The target is an anti-sigma factor antagonist from Micromonosporaceae.

Target sequence: MVTCVAAHLRIAVDASGPSAVVTVGGDLDYPMADTLGRTIDELLGTGPAAVVVDLAGLTFIDSTGLSVLVHAWRKGIESGTPVRLRGQPPFVAAILDITGISELFARQVSRATADPGSATA

Starting minibinder sequence: SSSDRREMKRLHRQISRLMRQFKRMYDKMAEDDDDETREELEEIRRELRKAFKKYLELFLEEEEEED

A model of the two together, with the target as the first chain:
């Protein structure tokens, strides 16, 4: 397990299993949001079954943090590796819904696990 | 482009302000559910969605240029 601590942001990585889990605590904002983005990019490069971003410890997220999540979604699509979010605190979940980011991640999971026909039934 | 970067910085500041306002009103709504707070929250929600949509469009253009 690898832990990276930057000002007001904690990132812990557990890549011991087939999926890599990235646990995030604190405020996901500038300037430390880039650290999370680089961490996810590196994990995607190792070829895990999935990258799971655990948001249960988040206290706040800003536009830079949101952009990091969008970047991770895009890179997951490009690598063919699902990127999943979990544990979103209610406020964070509300923000992800308002911005449309939850829909991006929902489509990724649906396409990875569902028959294309089921999305339009 | 430098014009896109300037607009992204402007939107970043705007979105940051809106997200803090949303957080404050969101917490207030959880403690004291009233119509005025609900209406203000919906207005902030619309503003945030509009601003982030534009920010995301520019952000994804910059990512494509780098890739």
């Amino acid at each position: 397990m690898v832990t990276c601590v930057a000002a007001h942001l904690r990132i812990a990585v557990d890549a011991s299993g087939p999926s890599a889990v990235v646990t995030v605590g604190g405020d996901l904002d500038y300037p430390m949001a880039d650290t999370l983005g680089r961490t996810i990019d590196e994990l995607l490069g190792t070829g895990p079954a999935a990258v799971v971003v655990d948001l249960a410890g988040l206290t706040f997220i800003d536009s830079t943090g949101l952009s990091v999540l969008v970047h991770a979604w895009r890179k997951g699509i490009e690598s063919g590796t699902p990127v999943r979010l979990r544990g979103q605190p209610p406020f964070v979940a509300a923000i992800l819904d308002i911005t449309g980011i939850s829909e991006l991640f929902a489509r990724q999971v649906s396409r990875a696990t569902a028959d294309p026909g089921s999305a339009t039934a | 482009s430098s014009s896109d970067r300037r607009e992204m910085k402007r939107l970043h500041r705007q979105i940051s302000r809106l997200m803090r306002q949303f957080k404050r009103m969101y917490d207030k709504m959880a403690e004291d559910d009233d119509d005025e707070t609900r209406e203000e929250l919906e207005e902030i929600r619309r503003e945030l969605r509009k601003a982030f949509k534009k920010y995301l469009e520019l952000f994804l253009e910059e990512e494509e240029e780098e890739d």

Every structure and binding outcome described here is a computational prediction, not a measurement.

## Design 1

I15V and F22Y alter the binder's first helix, where Ile15 rests against target Ser63 and Phe22 against target Phe91, Ala94, Ile95 and Ile98. The pair gives a predicted gain and enters the parent sequence. Val15 still meets Ser63, and Tyr22 keeps the phenylalanine's partners except Ala94. An aromatic ring plausibly suits this nonpolar patch, but the contacts do not explain the gain, and neither mutation can be credited alone.

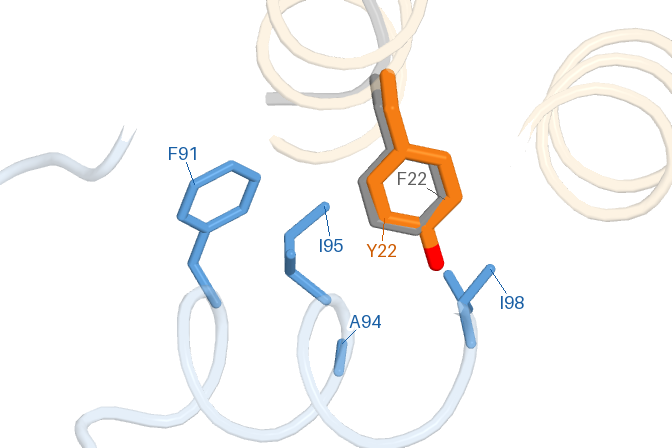
F22Y beside target Phe91, Ala94, Ile95 and Ile98, with the old side chain gray, the new one orange and target residues blue. Throughout, dashed lines are the polar contacts of just the one model drawn; the discussion ignores those that don't recur across predictions.

## Design 2

K23F replaces a first-helix lysine that lies against target Phe60 and Phe91. Predicted affinity is much lower, and the parent sequence stands. The binder can no longer be placed reliably. Lysine's flexible stem can lie along aromatic rings while its charge stays in water, and a rigid phenyl group may not fit the same space.

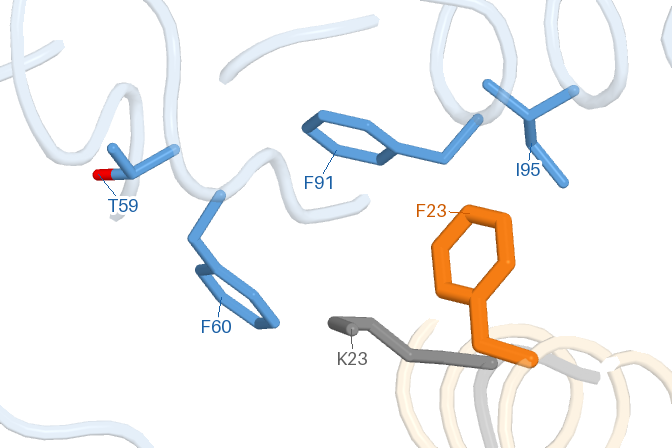
K23F with target Thr59, Phe60, Phe91 and Ile95.

## Design 3

In the second helix, L48D changes a leucine that contacts target Ile98. The result is a large predicted loss, so Leu48 stays. No dependable binding arrangement emerges, probably because aspartate removes nonpolar surface and puts a charge where it would be poorly hydrated.

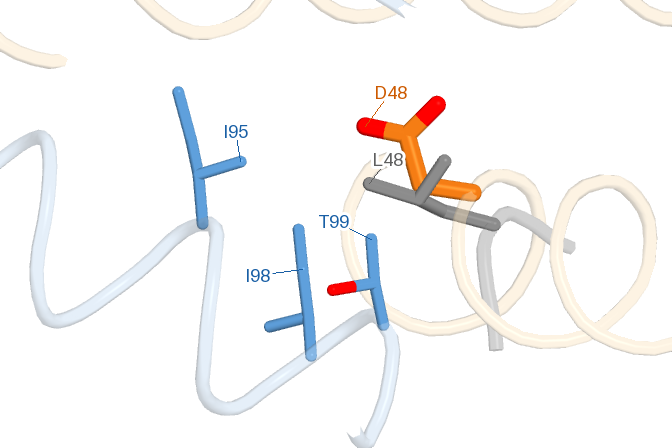
L48D near target Ile95, Ile98 and Thr99.

## Design 4

L56A and L60S shorten two second-helix leucines: Leu56 sits against target Val70, while Leu60 only grazes target Trp73 and Arg74. The design comes out behind in the prediction and is dropped. Ala56 makes no persistent contact, and Ser60 just brushes Arg74. Losing the nonpolar cover over Val70 is a likely cost, although the two mutations are not separated.

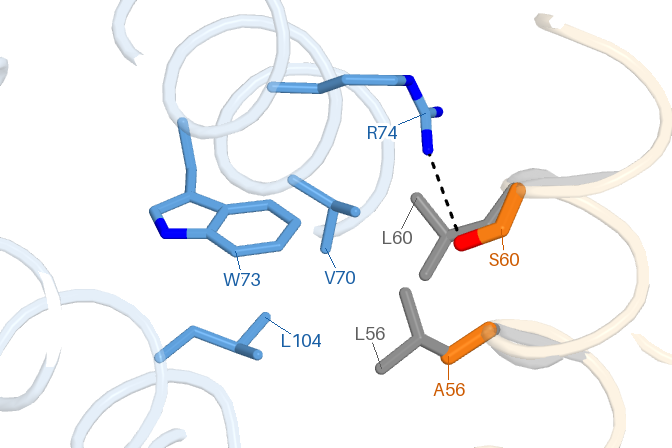
L56A and L60S with target Val70, Trp73, Arg74 and Leu104.

## Design 5

M19I acts on a first-helix methionine that touches target Ile61, Asp62, Leu66 and Ile95. The modelled interaction gets stronger, and Ile19 joins the parent sequence. It keeps Asp62 and Ile95 as neighbors and exchanges Ile61 and Leu66 for Phe60. A branched, less flexible side chain may fit better between the target's loop and helix while remaining hydrophobic.

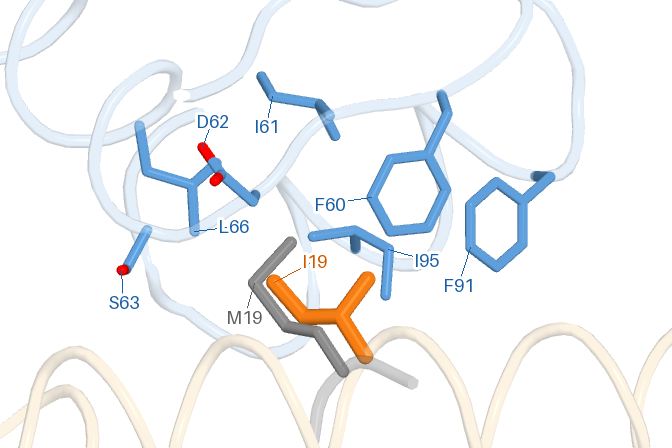
M19I among target Phe60, Ile61, Asp62, Ser63, Leu66, Phe91 and Ile95.

## Design 6

R20W swaps the first-helix arginine lying against target Phe60 for tryptophan. Predicted affinity is essentially unchanged, and Arg20 is retained. Trp20 meets the same phenylalanine, suggesting that either side chain can cover it and that the larger ring system adds little.

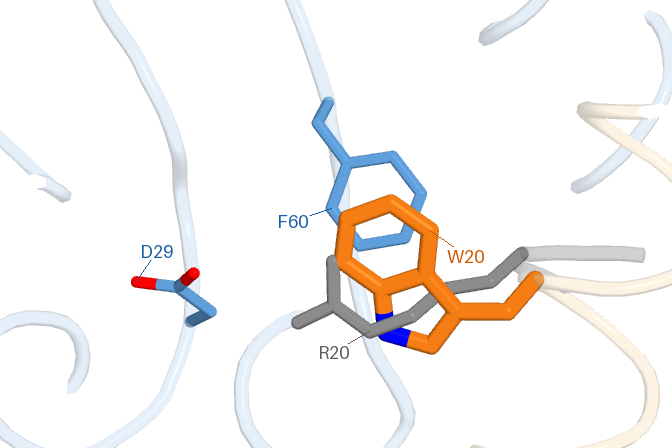
R20W with target Asp29 and Phe60.

## Design 7

K23V and F59Q change one residue in each binder helix. In the current parent model, Lys23 contacts target Phe91, and Phe59 has no consistent partner. The modelled interface deteriorates sharply, and both mutations are discarded. Val23 still touches Phe91, Gln59 skims target Arg74, and binder Tyr22 picks up target Ala94. These contacts do not account for the loss. Together with K23F, it may indicate a preference for a long, flexible residue at 23, but F59Q could also contribute.

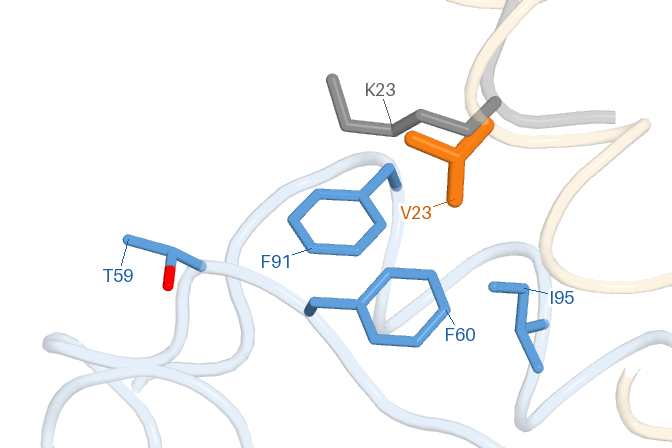
K23V with target Thr59, Phe60, Phe91 and Ile95.

## Design 8

D67Q neutralizes the side chain of the binder's last residue, which lies beyond the second helix without a stable target contact. The prediction is about level with that of the parent sequence, which is kept. Gln67 is similarly unengaged, so this charge appears to matter little.

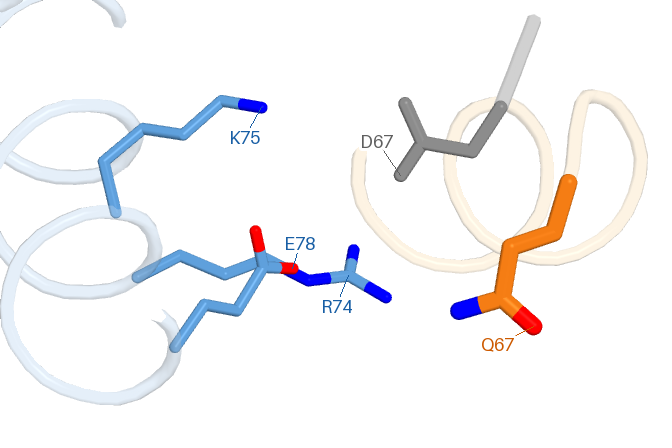
D67Q with target Arg74, Lys75 and Glu78.

## Design 9

Y22E removes the binder ring that lies across target Phe91, Ile95 and Ile98. A large predicted loss follows, and Tyr22 remains. Glu22 reaches only Ile95. It probably covers too little of the hydrophobic patch, which also offers its charge no partner.

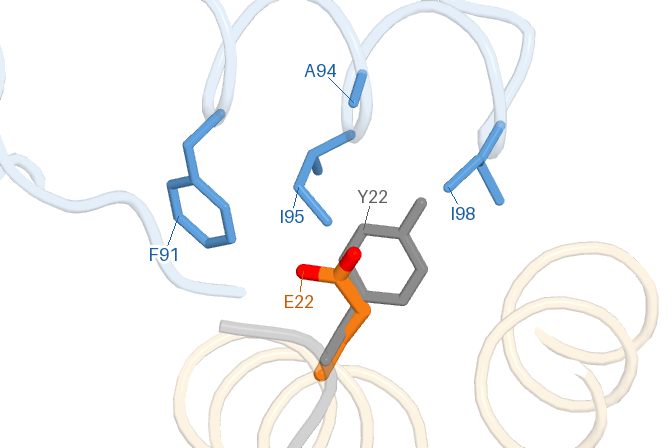
Y22E beside target Phe91, Ala94, Ile95 and Ile98.

## Design 10

L48R returns to binder Leu48, here in contact with target Ile98 and Thr99. This design falls far behind in the prediction and is not adopted. Its position on the target is uncertain. As both aspartate and arginine fare badly, the site seems to need a compact nonpolar residue and to tolerate neither charge.

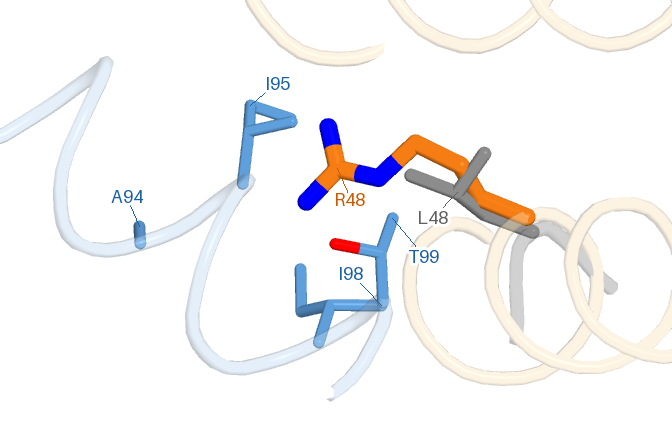
L48R, with the variant laid onto the earlier design's pose, near target Ala94, Ile95, Ile98 and Thr99.

## Design 11

With I19D, aspartate replaces the binder isoleucine nestled against target Phe60, Asp62 and Ile95. The modelled interaction gets much weaker, so Ile19 is kept. The prediction yields no trustworthy complex. Unlike methionine or isoleucine, aspartate would bring a charge among nonpolar groups and might also repel Asp62.

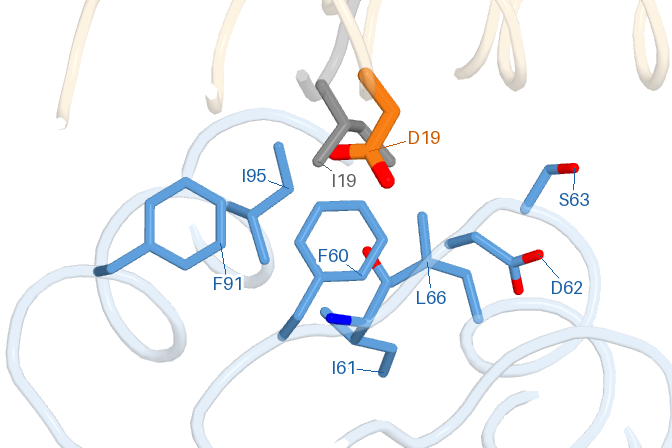
I19D among target Phe60, Ile61, Asp62, Ser63, Leu66, Phe91 and Ile95.

## Design 12

R45L replaces a second-helix arginine that, in this parent model, forms a salt bridge with target Asp97 and leans on target Ile98. Predicted affinity drops steeply, and the mutation is rejected. Leu45 cannot form the bridge and only grazes Ile98. Binder Leu48 gains contact with target Ile95, while binder Tyr22 loses Ile98. Arginine's reach and charge probably help seat both helices around Ile98.

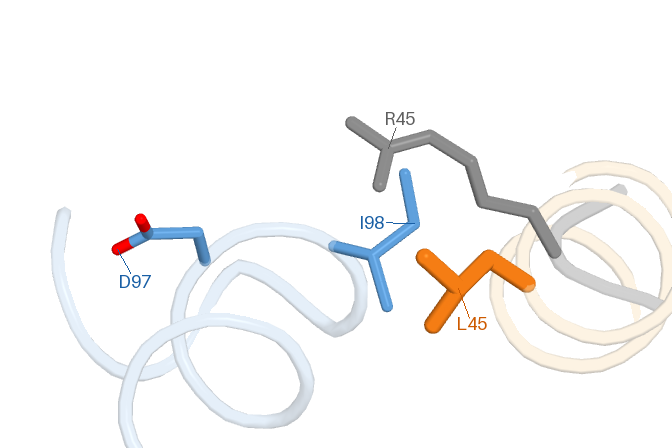
R45L with target Asp97 and Ile98.

## Design 13

E63D shortens a glutamate late in the binder's second helix that lies against target Arg74 and forms a salt bridge with it. There is no clear predicted change, and Glu63 stays. Asp63 preserves both interactions, though it sits near the like charge of target Glu78. Either acid apparently serves Arg74.

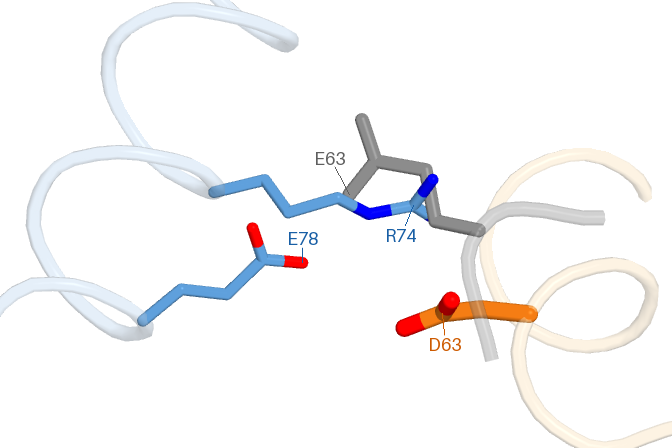
E63D, with the old binder laid onto the new pose, beside target Arg74 and Glu78.

## Design 14

F59M replaces the second-helix phenylalanine that has no lasting target contact in the parent model. The modelled interface improves, and Met59 is carried into the parent sequence. It settles against target Ser67 and Val70. A long, flexible nonpolar chain can probably follow this helical surface more closely than a rigid ring.

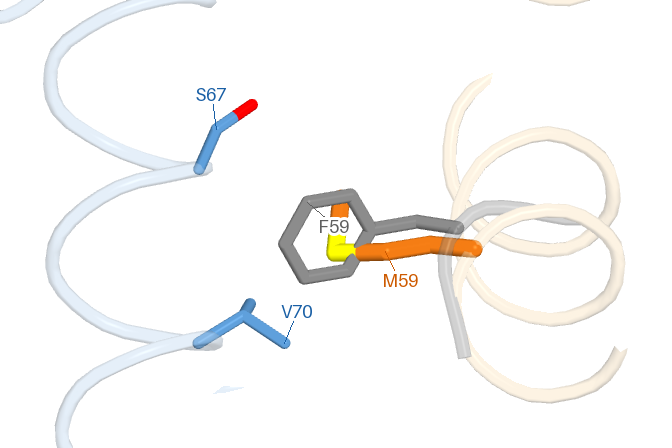
F59M, with the old binder laid onto the new pose, beside target Ser67 and Val70.

## Design 15

L48Y puts an aromatic residue in place of the binder leucine next to target Ile98. Predicted affinity is far lower, leaving the parent sequence unchanged. Once again, no binding mode is well defined. Tyrosine is uncharged, so size and shape probably matter here too: its bulky, hydroxyl-tipped ring may not fit where leucine does.

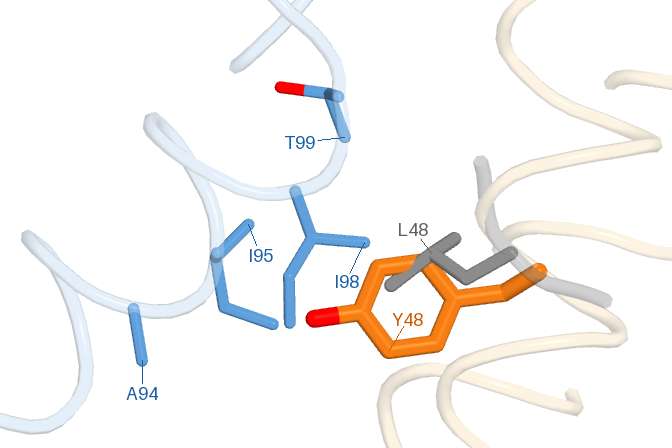
L48Y near target Ala94, Ile95, Ile98 and Thr99.

## Design 16

Y22S and F52P remove an aromatic ring from each binder helix. Tyr22 covers target Phe91, Ile95 and Ile98, and Phe52 covers target Leu66, Thr99 and Ile101. Together they produce a large predicted loss, and neither is kept. Ser22 only skims Phe91 and Ile95, and Pro52 retains just Thr99. Binder Ile19 gains target Phe91, while binder Leu60 loses target Arg74. Lost hydrophobic coverage and distortion of the helix by proline are both plausible causes, and their shares are unknown.

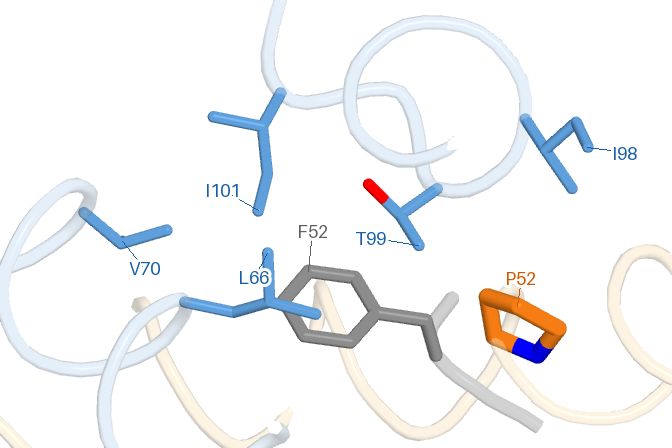
F52P with target Leu66, Val70, Ile98, Thr99 and Ile101.

## Design 17

R45Q and M59V shorten two second-helix residues: Arg45, which contacts target Ile98, and Met59, which contacts target Ser67 and Val70. The modelled interaction gets weaker, and the parent sequence stands. Gln45 still meets Ile98, whereas Val59 loses Val70 and hardly reaches Ser67. Valine's short reach is a plausible cause, but the lost charge at 45 may also count.

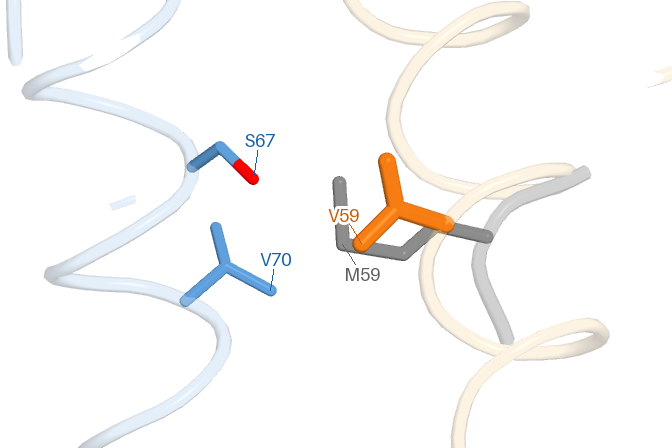
M59V with target Ser67 and Val70.

## Final design

The best design overall is Design 14, which carries I15V, M19I, F22Y and F59M. It comes out far ahead of the start in the prediction, and its interface is modelled with confidence.

Final sequence: SSSDRREMKRLHRQVSRLIRQYKRMYDKMAEDDDDETREELEEIRRELRKAFKKYLELMLEEEEEED

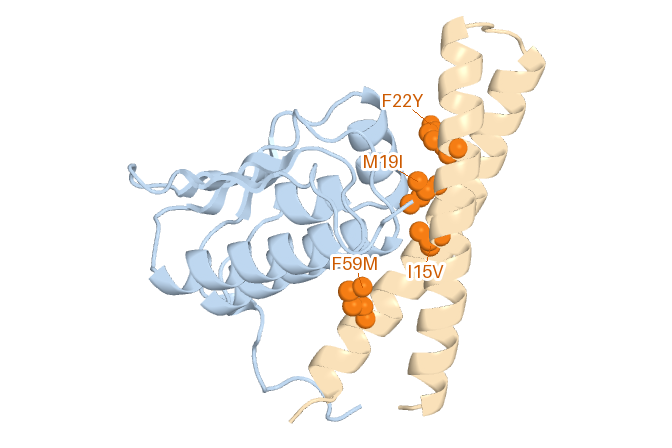
The whole final complex, with the target pale blue, the binder pale orange and the side chains that differ from the start as orange spheres.

## What the target wants from a binder

The predictions favor two helices that cover the target's hydrophobic surface around Phe91, Ile95 and Ile98 with closely fitted side chains. On the binder's first helix, this means a nonpolar residue at 19, where isoleucine is preferred to methionine, and an aromatic ring at 22. Flexible Lys23 lies along target Phe60 and Phe91. On the second helix, leucine is favored at 48 and arginine at 45, both against target Ile98, although the arginine's salt bridge to target Asp97 is not seen in every model.

Further along, the favored design has an aromatic residue at 52 against target Leu66, Thr99 and Ile101, and leucines at 56 and 60 against target Val70 and Arg74; these positions were changed only in paired mutations. Methionine is the preferred residue tried at 59, reaching target Ser67 and Val70. Either acid at binder position 63 pairs with target Arg74, and binder positions 20 and 67 tolerate the substitutions tried.

The final model also has hydrogen bonds from binder His12 to target Ser63 and Thr64, from binder Ser16 to target Ser63, and from binder Tyr55 to target Ser67. Binder Tyr26 covers target Pro90 and Phe91, and binder Arg49 adjoins target Ile98. These binder residues were never varied, so their importance is untested.

The predictions disfavor acidic residues at binder positions 19 and 22, either charge at 48, the bulky rings tried at 23 and 48, and leucine at 45. They also disfavor, on the less direct evidence of paired mutations, proline within the second helix and side chains too short to cover the target's nonpolar surface.